A lysine two residues from the target's C-terminal end is the most distinctive feature of this site: it offers a long, positively charged side chain for a binder to answer. The target is a DUF424 domain-containing protein from the DPANN group, and the binder is an antibody Fv with a heavy and a light chain. Both structures and rankings here come from computation on modelled interfaces; nothing has been measured at the bench.

Target: MELAIKIHSSYRNVVALADLDLVGKKFEQDKRQLDIRENFYQEKTITQEEAIQLLQQQADQDSTFNIVGPKAIETAKQAGVISEANTCTVDNIPFALKLA
Starting Fv, heavy then light: VH: EVQLQESGPSLVKPSQTLSLTCSVTGDPSRIKRLSWIRKFPGNKLEYMGYIDYDDSTYYHPSLKSRISITRDTSKNQYYLQLNSVTTEDTATYYCASMNGRVWGAGTTVTVSS VL: DIVLTQSPATLSVTPGDSVSLSCRASQSISTLLHWYQQKSHESPRLLIKYTNELLSGIPSRFSGSGSGTDFTLSINSVETEDFGMYFCQQLLNLPWTFGGGTKLEIK

In silico complex, binder last:
Amino acid sequence: MELAIKIHSSYRNVVALADLDLVGKKFEQDKRQLDIRENFYQEKTITQEEAIQLLQQQADQDSTFNIVGPKAIETAKQAGVISEANTCTVDNIPFALKLA
Amino acid sequence: EVQLQESGPSLVKPSQTLSLTCSVTGDPSRIKRLSWIRKFPGNKLEYMGYIDYDDSTYYHPSLKSRISITRDTSKNQYYLQLNSVTTEDTATYYCASMNGRVWGAGTTVTVSS
Amino acid sequence: DIVLTQSPATLSVTPGDSVSLSCRASQSISTLLHWYQQKSHESPRLLIKYTNELLSGIPSRFSGSGSGTDFTLSINSVETEDFGMYFCQQLLNLPWTFGGGTKLEIK
Repeated sequence: MELAIKIHSSYRNVVALADLDLVGKKFEQDKRQLDIRENFYQEKTITQEEAIQLLQQQADQDSTFNIVGPKAIETAKQAGVISEANTCTVDNIPFALKLA
Repeated sequence: EVQLQESGPSLVKPSQTLSLTCSVTGDPSRIKRLSWIRKFPGNKLEYMGYIDYDDSTYYHPSLKSRISITRDTSKNQYYLQLNSVTTEDTATYYCASMNGRVWGAGTTVTVSS
Repeated sequence: DIVLTQSPATLSVTPGDSVSLSCRASQSISTLLHWYQQKSHESPRLLIKYTNELLSGIPSRFSGSGSGTDFTLSINSVETEDFGMYFCQQLLNLPWTFGGGTKLEIK
């Protein structure tokens, strides 16, 4: 299973992870939206196992996380980077923001 | 720097609740996740669970019905509560942070009549 | 749960010997494995993260290698301060599990 990822380098990195098949799509519900833009979420694709390692390494460096889609969320939960309490939905699409 | 120290009873009777405190000194703002780990007689280690800075928690599935991890940021303390203990909960209990780089000294708890 | 099997259970050596400690996983864990040392009456000490990343302050005689299911902690020229227990831990899946340990003791 492959995911889209982009690491935005800064003082504190932002790791953007999304289900590959959701990139380029937009979802709306009750004045909220998820706009899954390629230029924010996709620099490359990775497998689920590669994502787990990368997420944990980034968490060890105090990175922040922007994670969108059911496969991406499951991967991040498996990695222990986020929990169910961190997840929300827009139009039944799960997402999580884990900030500093 | 961050330092951790566990405290609580050394002896608990079966069916009671084990309550432990992890006290933080140094710079507690550095803690993003506080974990509880225990070491059984015979050197078996078990990762029990954690609490994150946003109060989200994870609990080991075998403990999920009887474990609670909480904190009080005003006191720089984290708490482990384990209900309905049995002799199989006899262990040395540790708190740890900084992704395993900082551990408390550990506290040995015996569950016995 | 992912099971980690450490071997040998006990390794008796003389200071100056070089040794290798094995950790094998029940399924592939990529490189997501940490090594801890625990001496008598002390808390665990993280030595190596992610298979081969030595923590600051850990002597260079320690090294780690492996991937997938087969991992090794190597100690080149054991010193007397190195005797104690060594544990591996996998970080691929929660619950994060530990190996049963290898005791490194003086011959």

Residues are numbered sequentially along each chain. In the starting model, heavy Asp52 forms a salt bridge with that lysine, target Lys98, and heavy Tyr53 packs against it. The light chain covers a helix around target Ile52, Gln53 and Gln56, and reaches the loop at target Gly80. Each step below is compared with the running best by predicted binding.

The first step makes three light-chain mutations, Thr31Asp, Leu91Val and Leu94Trp, and ranks worse, so the start remains the running best. Thr31 had hydrogen-bonded to target Gln53, Leu91 had used its backbone to bond Gln56, and Leu94 had only grazed Lys77, Gln78 and Gly80. The model finds no reliable placement for the variant, perhaps because tryptophan is too bulky beside that loop, though the three mutations cannot be separated.

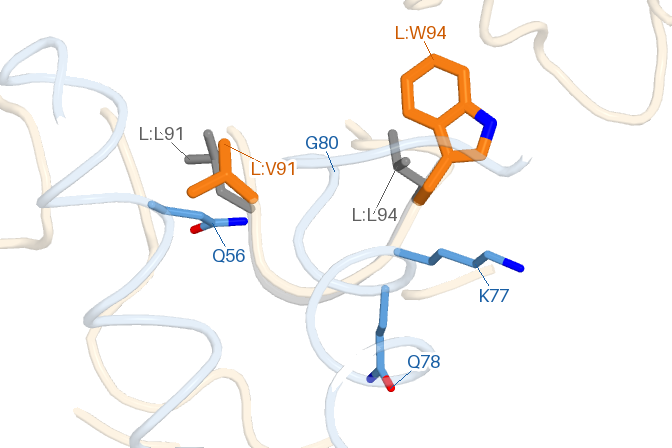
Light Leu91Val and Leu94Trp near target Gln56, Lys77, Gln78 and Gly80, laid onto the earlier pose, with old side chains gray, new ones orange and target residues blue. Dashes in these pictures mark polar contacts in a single prediction; the text goes by what most predictions agree on, which may be fewer bonds.

Step two combines heavy Tyr53His with light Asn93Arg. It ranks better and becomes the running best. Tyr53 had packed on target Lys98 and Ala100 and bonded the backbone of Leu99; His53 instead bonds the backbone of Ala100. Arg93 keeps the hydrogen bond to target Gln78 and adds packing there, plausibly because its side chain is longer. Which mutation matters more is unknown.

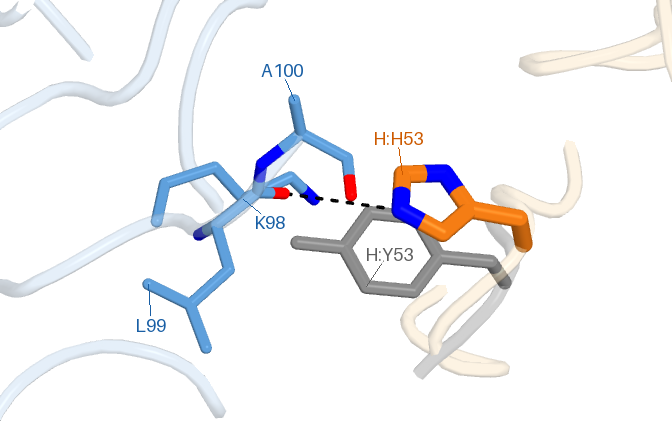
Heavy Tyr53His beside target Lys98, Leu99 and Ala100.

Next come light Ser30Asn and Arg93Thr, a pair that ranks worse and is not kept. Residue 30 touches target Glu49 only lightly, before and after. Thr93 still hydrogen-bonds to target Gln78 but no longer packs on it, and neighbouring light Leu94 loses its contacts with Gln78 and Gly80. The shorter threonine probably covers less of the surface.

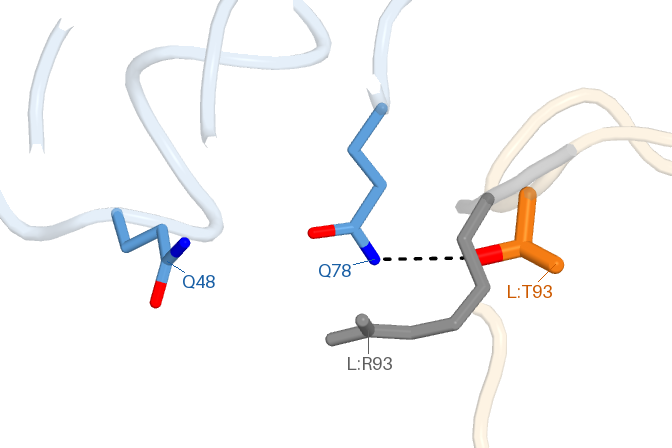
Light Arg93Thr facing target Gln48 and Gln78.

Step four, light Leu92Lys with Trp96Ser, ranks far worse, and the running best stands. Leu92 had packed on target Ile52 and Trp96 on Gly80; the variant has no dependable pose. A charged lysine is likely a poor partner for greasy Ile52, but the serine may share the blame.

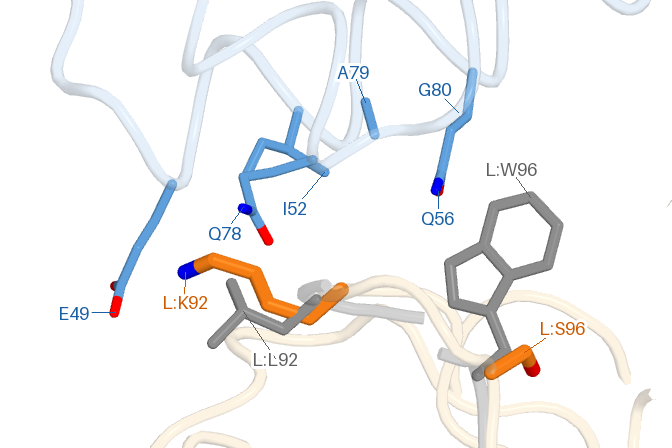
Light Leu92Lys and Trp96Ser around target Glu49, Ile52, Gln56, Gln78, Ala79 and Gly80, laid onto the earlier pose.

Heavy Asp54Gly, alone in step five, ranks about the same and is not carried forward. Asp54 had bonded target Asn86 and formed a salt bridge with Lys98, while Gly54 holds no steady contact. Heavy Asp52 still faces Lys98, which may cushion the loss; heavy Lys32 also gains a salt bridge with target Asp62.

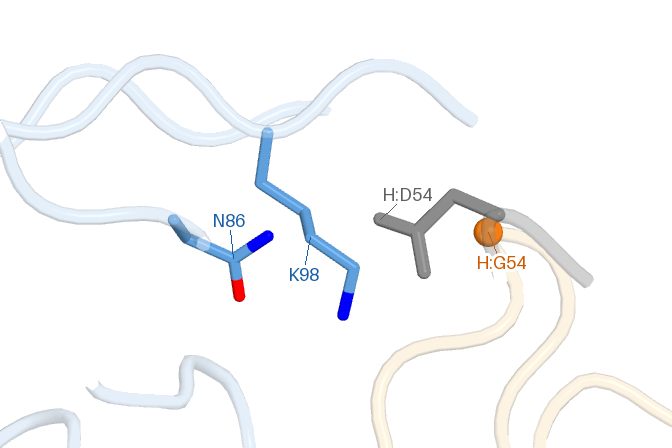
Heavy Asp54Gly near target Asn86 and Lys98.

With light Ser30Tyr, Thr31Asn and Trp96Tyr together, step six ranks far worse and leaves the running best in place. Ser30 had brushed target Glu49, Thr31 had bonded Gln53, and Trp96 had packed on Gly80. No trustworthy pose emerges. Tyrosine is much larger than serine and may crowd position 30, but the contacts cannot divide the effect among three mutations.

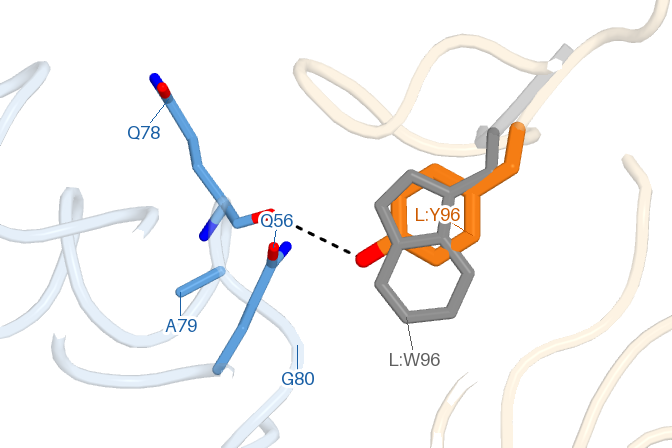
Light Trp96Tyr by target Gln56, Gln78, Ala79 and Gly80.

Step seven pairs heavy Lys32Tyr with light Ser30Lys, and also ranks far worse; neither mutation is kept. Lys32 had sat near target Arg12, a like charge, and Ser30 had lightly met Glu49. On charge alone either change might look harmless, so the old contacts do not explain the fall, and the variant's pose is too uncertain to help.

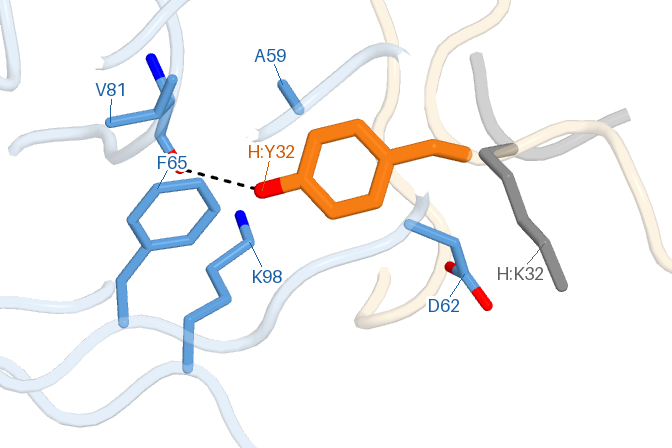
Heavy Lys32Tyr in the neighbourhood of target Ala59, Asp62, Phe65, Val81 and Lys98.

A single mutation follows: light Leu32Tyr. It ranks far worse, so leucine stays. Leu32 had packed on target Ile52 and Gln53, and the tyrosine variant yields no pose to rely on. The larger, more polar side chain probably does not suit the space leucine fills.

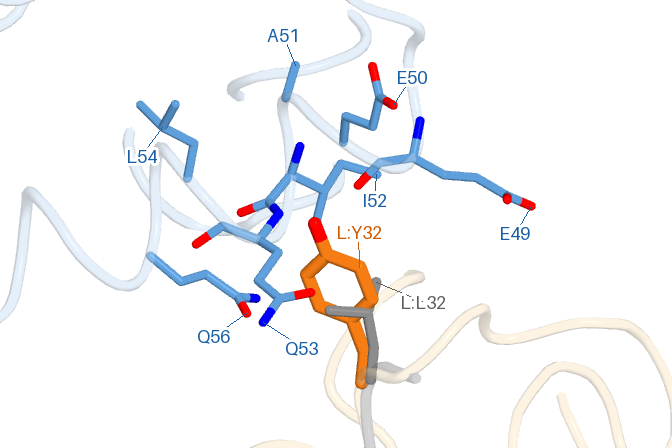
Light Leu32Tyr over target Glu49, Glu50, Ala51, Ile52, Gln53, Leu54 and Gln56, laid onto the earlier pose.

Light Leu91Arg, the only mutation of step nine, ranks better and joins the running best. Position 91 bonds target Gln56 through its backbone both before and after, so that contact does not explain the gain. Nearby, light Glu53 picks up a hydrogen bond to target Gln57, while light Arg93 loses its bond to Gln78 but still packs there.

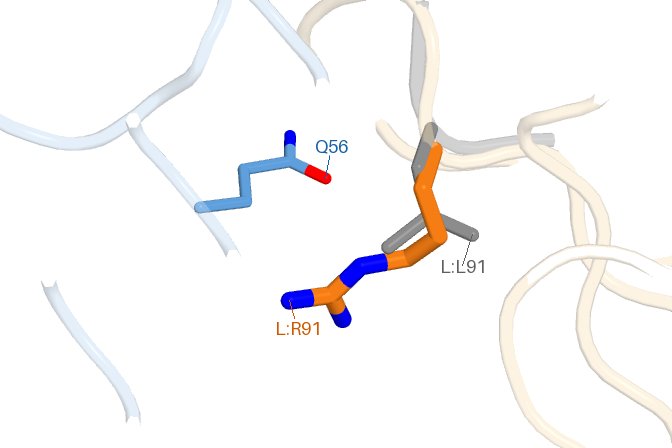
Light Leu91Arg next to target Gln56.

Step ten returns to position 32 with light Leu32Ile, which ranks worse and is dropped. Ile32 still packs on target Ile52 and Gln53, yet light Lys49 loses its salt bridge with target Asp60, and Arg93 its packing on Gln78. Since both residues are greasy and similar in size, the difference in branching may be what matters.

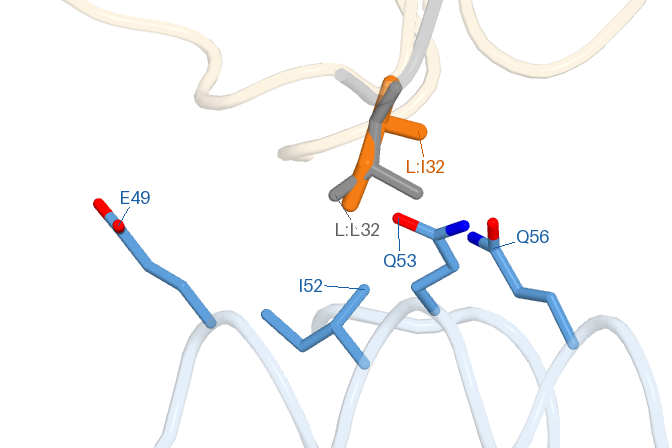
Light Leu32Ile against target Glu49, Ile52, Gln53 and Gln56.

Light Leu32Ile comes again in step eleven, now with light Arg93Asn, and ranks far worse; the running best is unchanged. Ile32 packs as before, while Asn93 only skims target Ile52 and Gln78, where Arg93 had packed on Gln78. The drop is larger than with Ile32 alone, which suggests that Asn93 does not help in this company.

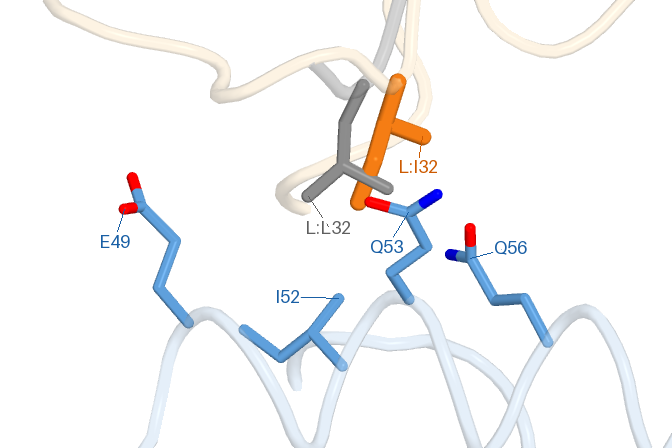
Light Leu32Ile with target Glu49, Ile52, Gln53 and Gln56.

Step twelve brings heavy Leu34Trp and Asp55Gly together with light Arg93Asn. This set ranks better and is the new running best. Heavy 34 and 55 have no steady target contact before or after, and Asn93, the starting residue restored, packs on target Gln78 as Arg93 did. Heavy Tyr50 gains packing on target Gly80, but light Lys49 loses its salt bridge with Asp60. The contacts do not show which mutation helps; any effect of 34 or 55 is probably indirect.

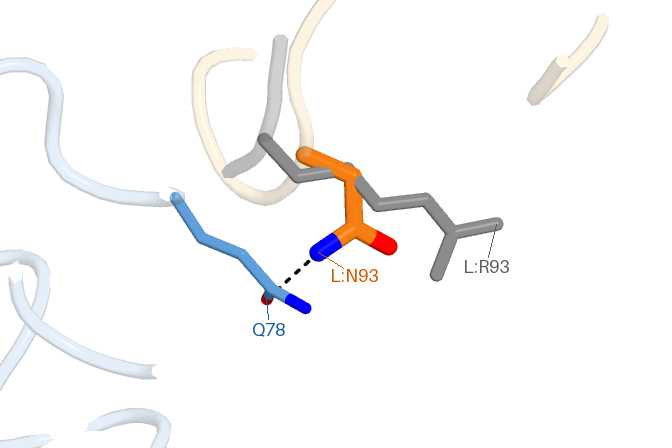
Light Arg93Asn at target Gln78.

In step thirteen, heavy Asp52Trp and Ser56Tyr rank worse and are set aside. Asp52 had held target Lys98 in a salt bridge, and Ser56 had hydrogen-bonded to it. Trp52 packs on Val81 and Lys98 and bonds the backbone of Gly80, while Tyr56 merely grazes Ser83. Losing a negative charge opposite the lysine is a likely cost, though the mutations came as a pair.

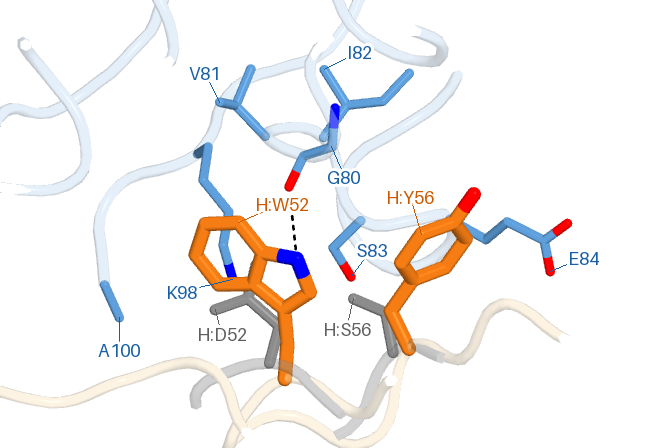
Heavy Asp52Trp and Ser56Tyr amid target Gly80, Val81, Ile82, Ser83, Glu84, Lys98 and Ala100.

Heavy Arg33Gly and light Asn93Tyr make up step fourteen, which ranks far worse and changes nothing in the running best. Arg33 had been near target Lys98, a like charge, and Gly33 touches nothing steadily. Residue 93 packs on Gln78 either way. Removing a like charge might be expected to help, so the contacts leave this result unexplained.

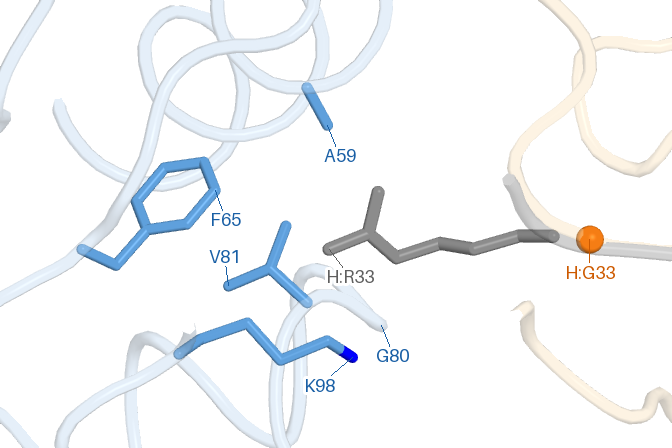
Heavy Arg33Gly near target Ala59, Phe65, Gly80, Val81 and Lys98.

Step fifteen is heavy Met98Ala alone. It ranks far worse, and methionine is retained. Met98 had made only slight contact with target Gly80, and Ala98 makes none. So large a fall exceeds what that contact suggests; the much smaller alanine may leave space unfilled.

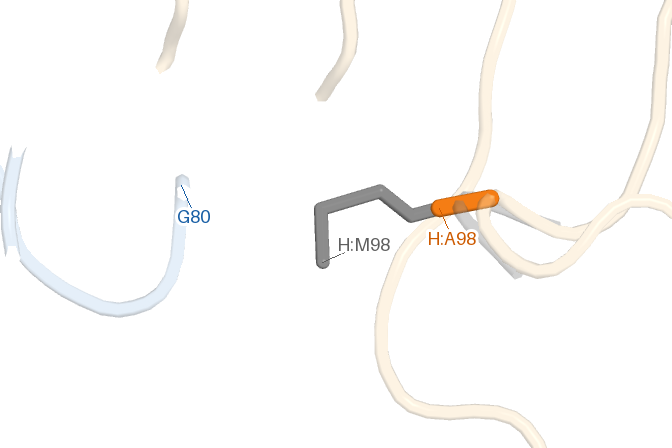
Heavy Met98Ala beside target Gly80.

Heavy Asp54Asn with light Trp96Phe, step sixteen, ranks worse and is not adopted. Asn54 loses every steady contact Asp54 had with target Asn86 and Lys98, and Phe96 only lightly touches the loop where Trp96 had packed on Ala79 and Gly80. Glycine at 54 lost similar contacts earlier and ranked about the same, so the cause remains open.

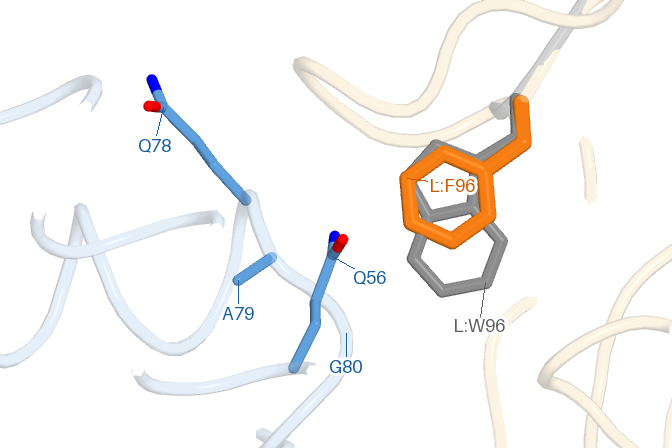
Light Trp96Phe near target Gln56, Gln78, Ala79 and Gly80.

Light Leu92Trp and Trp96Asn, taken together in step seventeen, rank level with the running best, which is kept. Leu92 had packed on target Glu49; Trp92 packs on Glu49 and Ile52 and bonds Gln78 through its backbone. Asn96 gives up the packing on Ala79 and Gly80. The large aromatic at 92 may compensate for the one lost at 96.

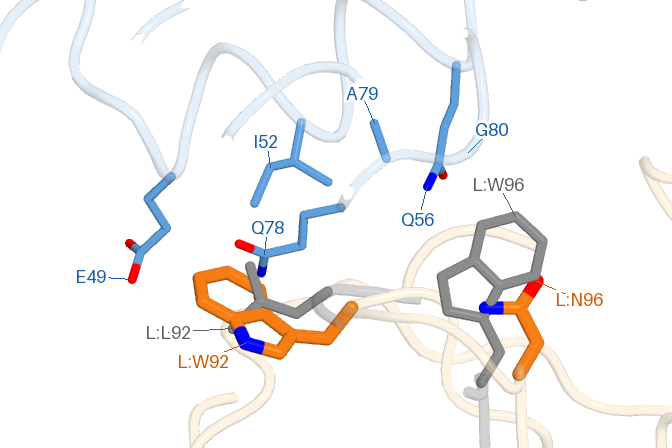
Light Leu92Trp and Trp96Asn around target Glu49, Ile52, Gln56, Gln78, Ala79 and Gly80.

Step eighteen joins heavy Arg33Gln to light Ser30Tyr and Leu32Phe; it ranks worse, and the running best stands. The binder now docks differently. Gln33 meets target Lys77, Tyr30 packs on Leu22, Lys25 and Phe27, and Phe32 on Asp19, Leu22 and Pro70, instead of the old contacts with Glu49, Ile52 and Gln53. The added aromatics may favor this other patch.

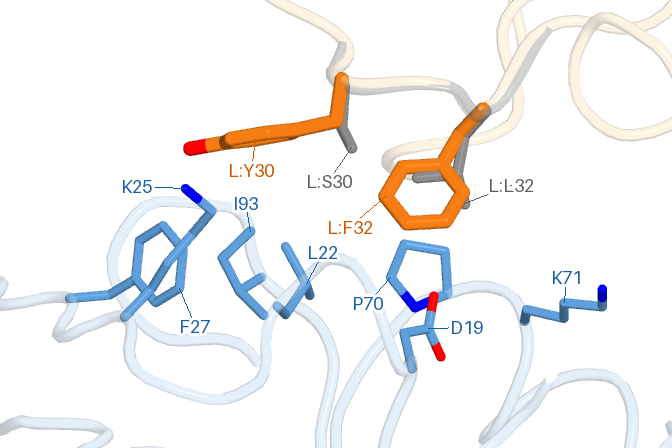
Light Leu32Phe and Ser30Tyr near target Asp19, Leu22, Lys25, Phe27, Pro70, Lys71 and Ile93, with the old binder laid onto the new pose.

The best design overall is therefore the one from step twelve. It differs from the start by heavy Leu34Trp, Tyr53His and Asp55Gly and light Leu91Arg, and it ranks far better than the start, with a confidently modelled interface.

Final Fv, heavy then light: VH: EVQLQESGPSLVKPSQTLSLTCSVTGDPSRIKRWSWIRKFPGNKLEYMGYIDHDGSTYYHPSLKSRISITRDTSKNQYYLQLNSVTTEDTATYYCASMNGRVWGAGTTVTVSS VL: DIVLTQSPATLSVTPGDSVSLSCRASQSISTLLHWYQQKSHESPRLLIKYTNELLSGIPSRFSGSGSGTDFTLSINSVETEDFGMYFCQQRLNLPWTFGGGTKLEIK

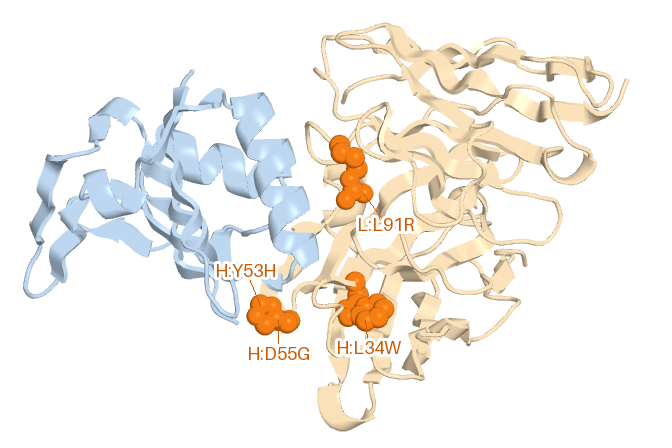
The whole final complex, target pale blue and binder pale orange, with side chains that differ from the start as orange spheres.

What the predictions favor is a binder that answers target Lys98 with acid and covers the Ile52 helix with a well-shaped greasy side chain. On the heavy chain, Asp52 and Asp54 both face Lys98. Replacing Asp52 ranks worse only alongside another mutation, and Asp54 can become glycine at little predicted cost, so neither is proven essential. His53 fits beside them, and Met98 is worth keeping, since alanine alone ranks far worse.

On the light chain, Leu32 is the clearest requirement: tyrosine and isoleucine each rank lower on their own. Arg91 is favored, for reasons the contacts do not reveal. Position 93 accepts asparagine or arginine, depending on its surroundings. Positions 92 and 96 appear to need substantial packing between them; the lysine and serine pair is best avoided, while tryptophan at 92 can accompany asparagine at 96. Small Ser30 is the safer choice, as asparagine, lysine and tyrosine there appear only in sets that rank lower, though never alone.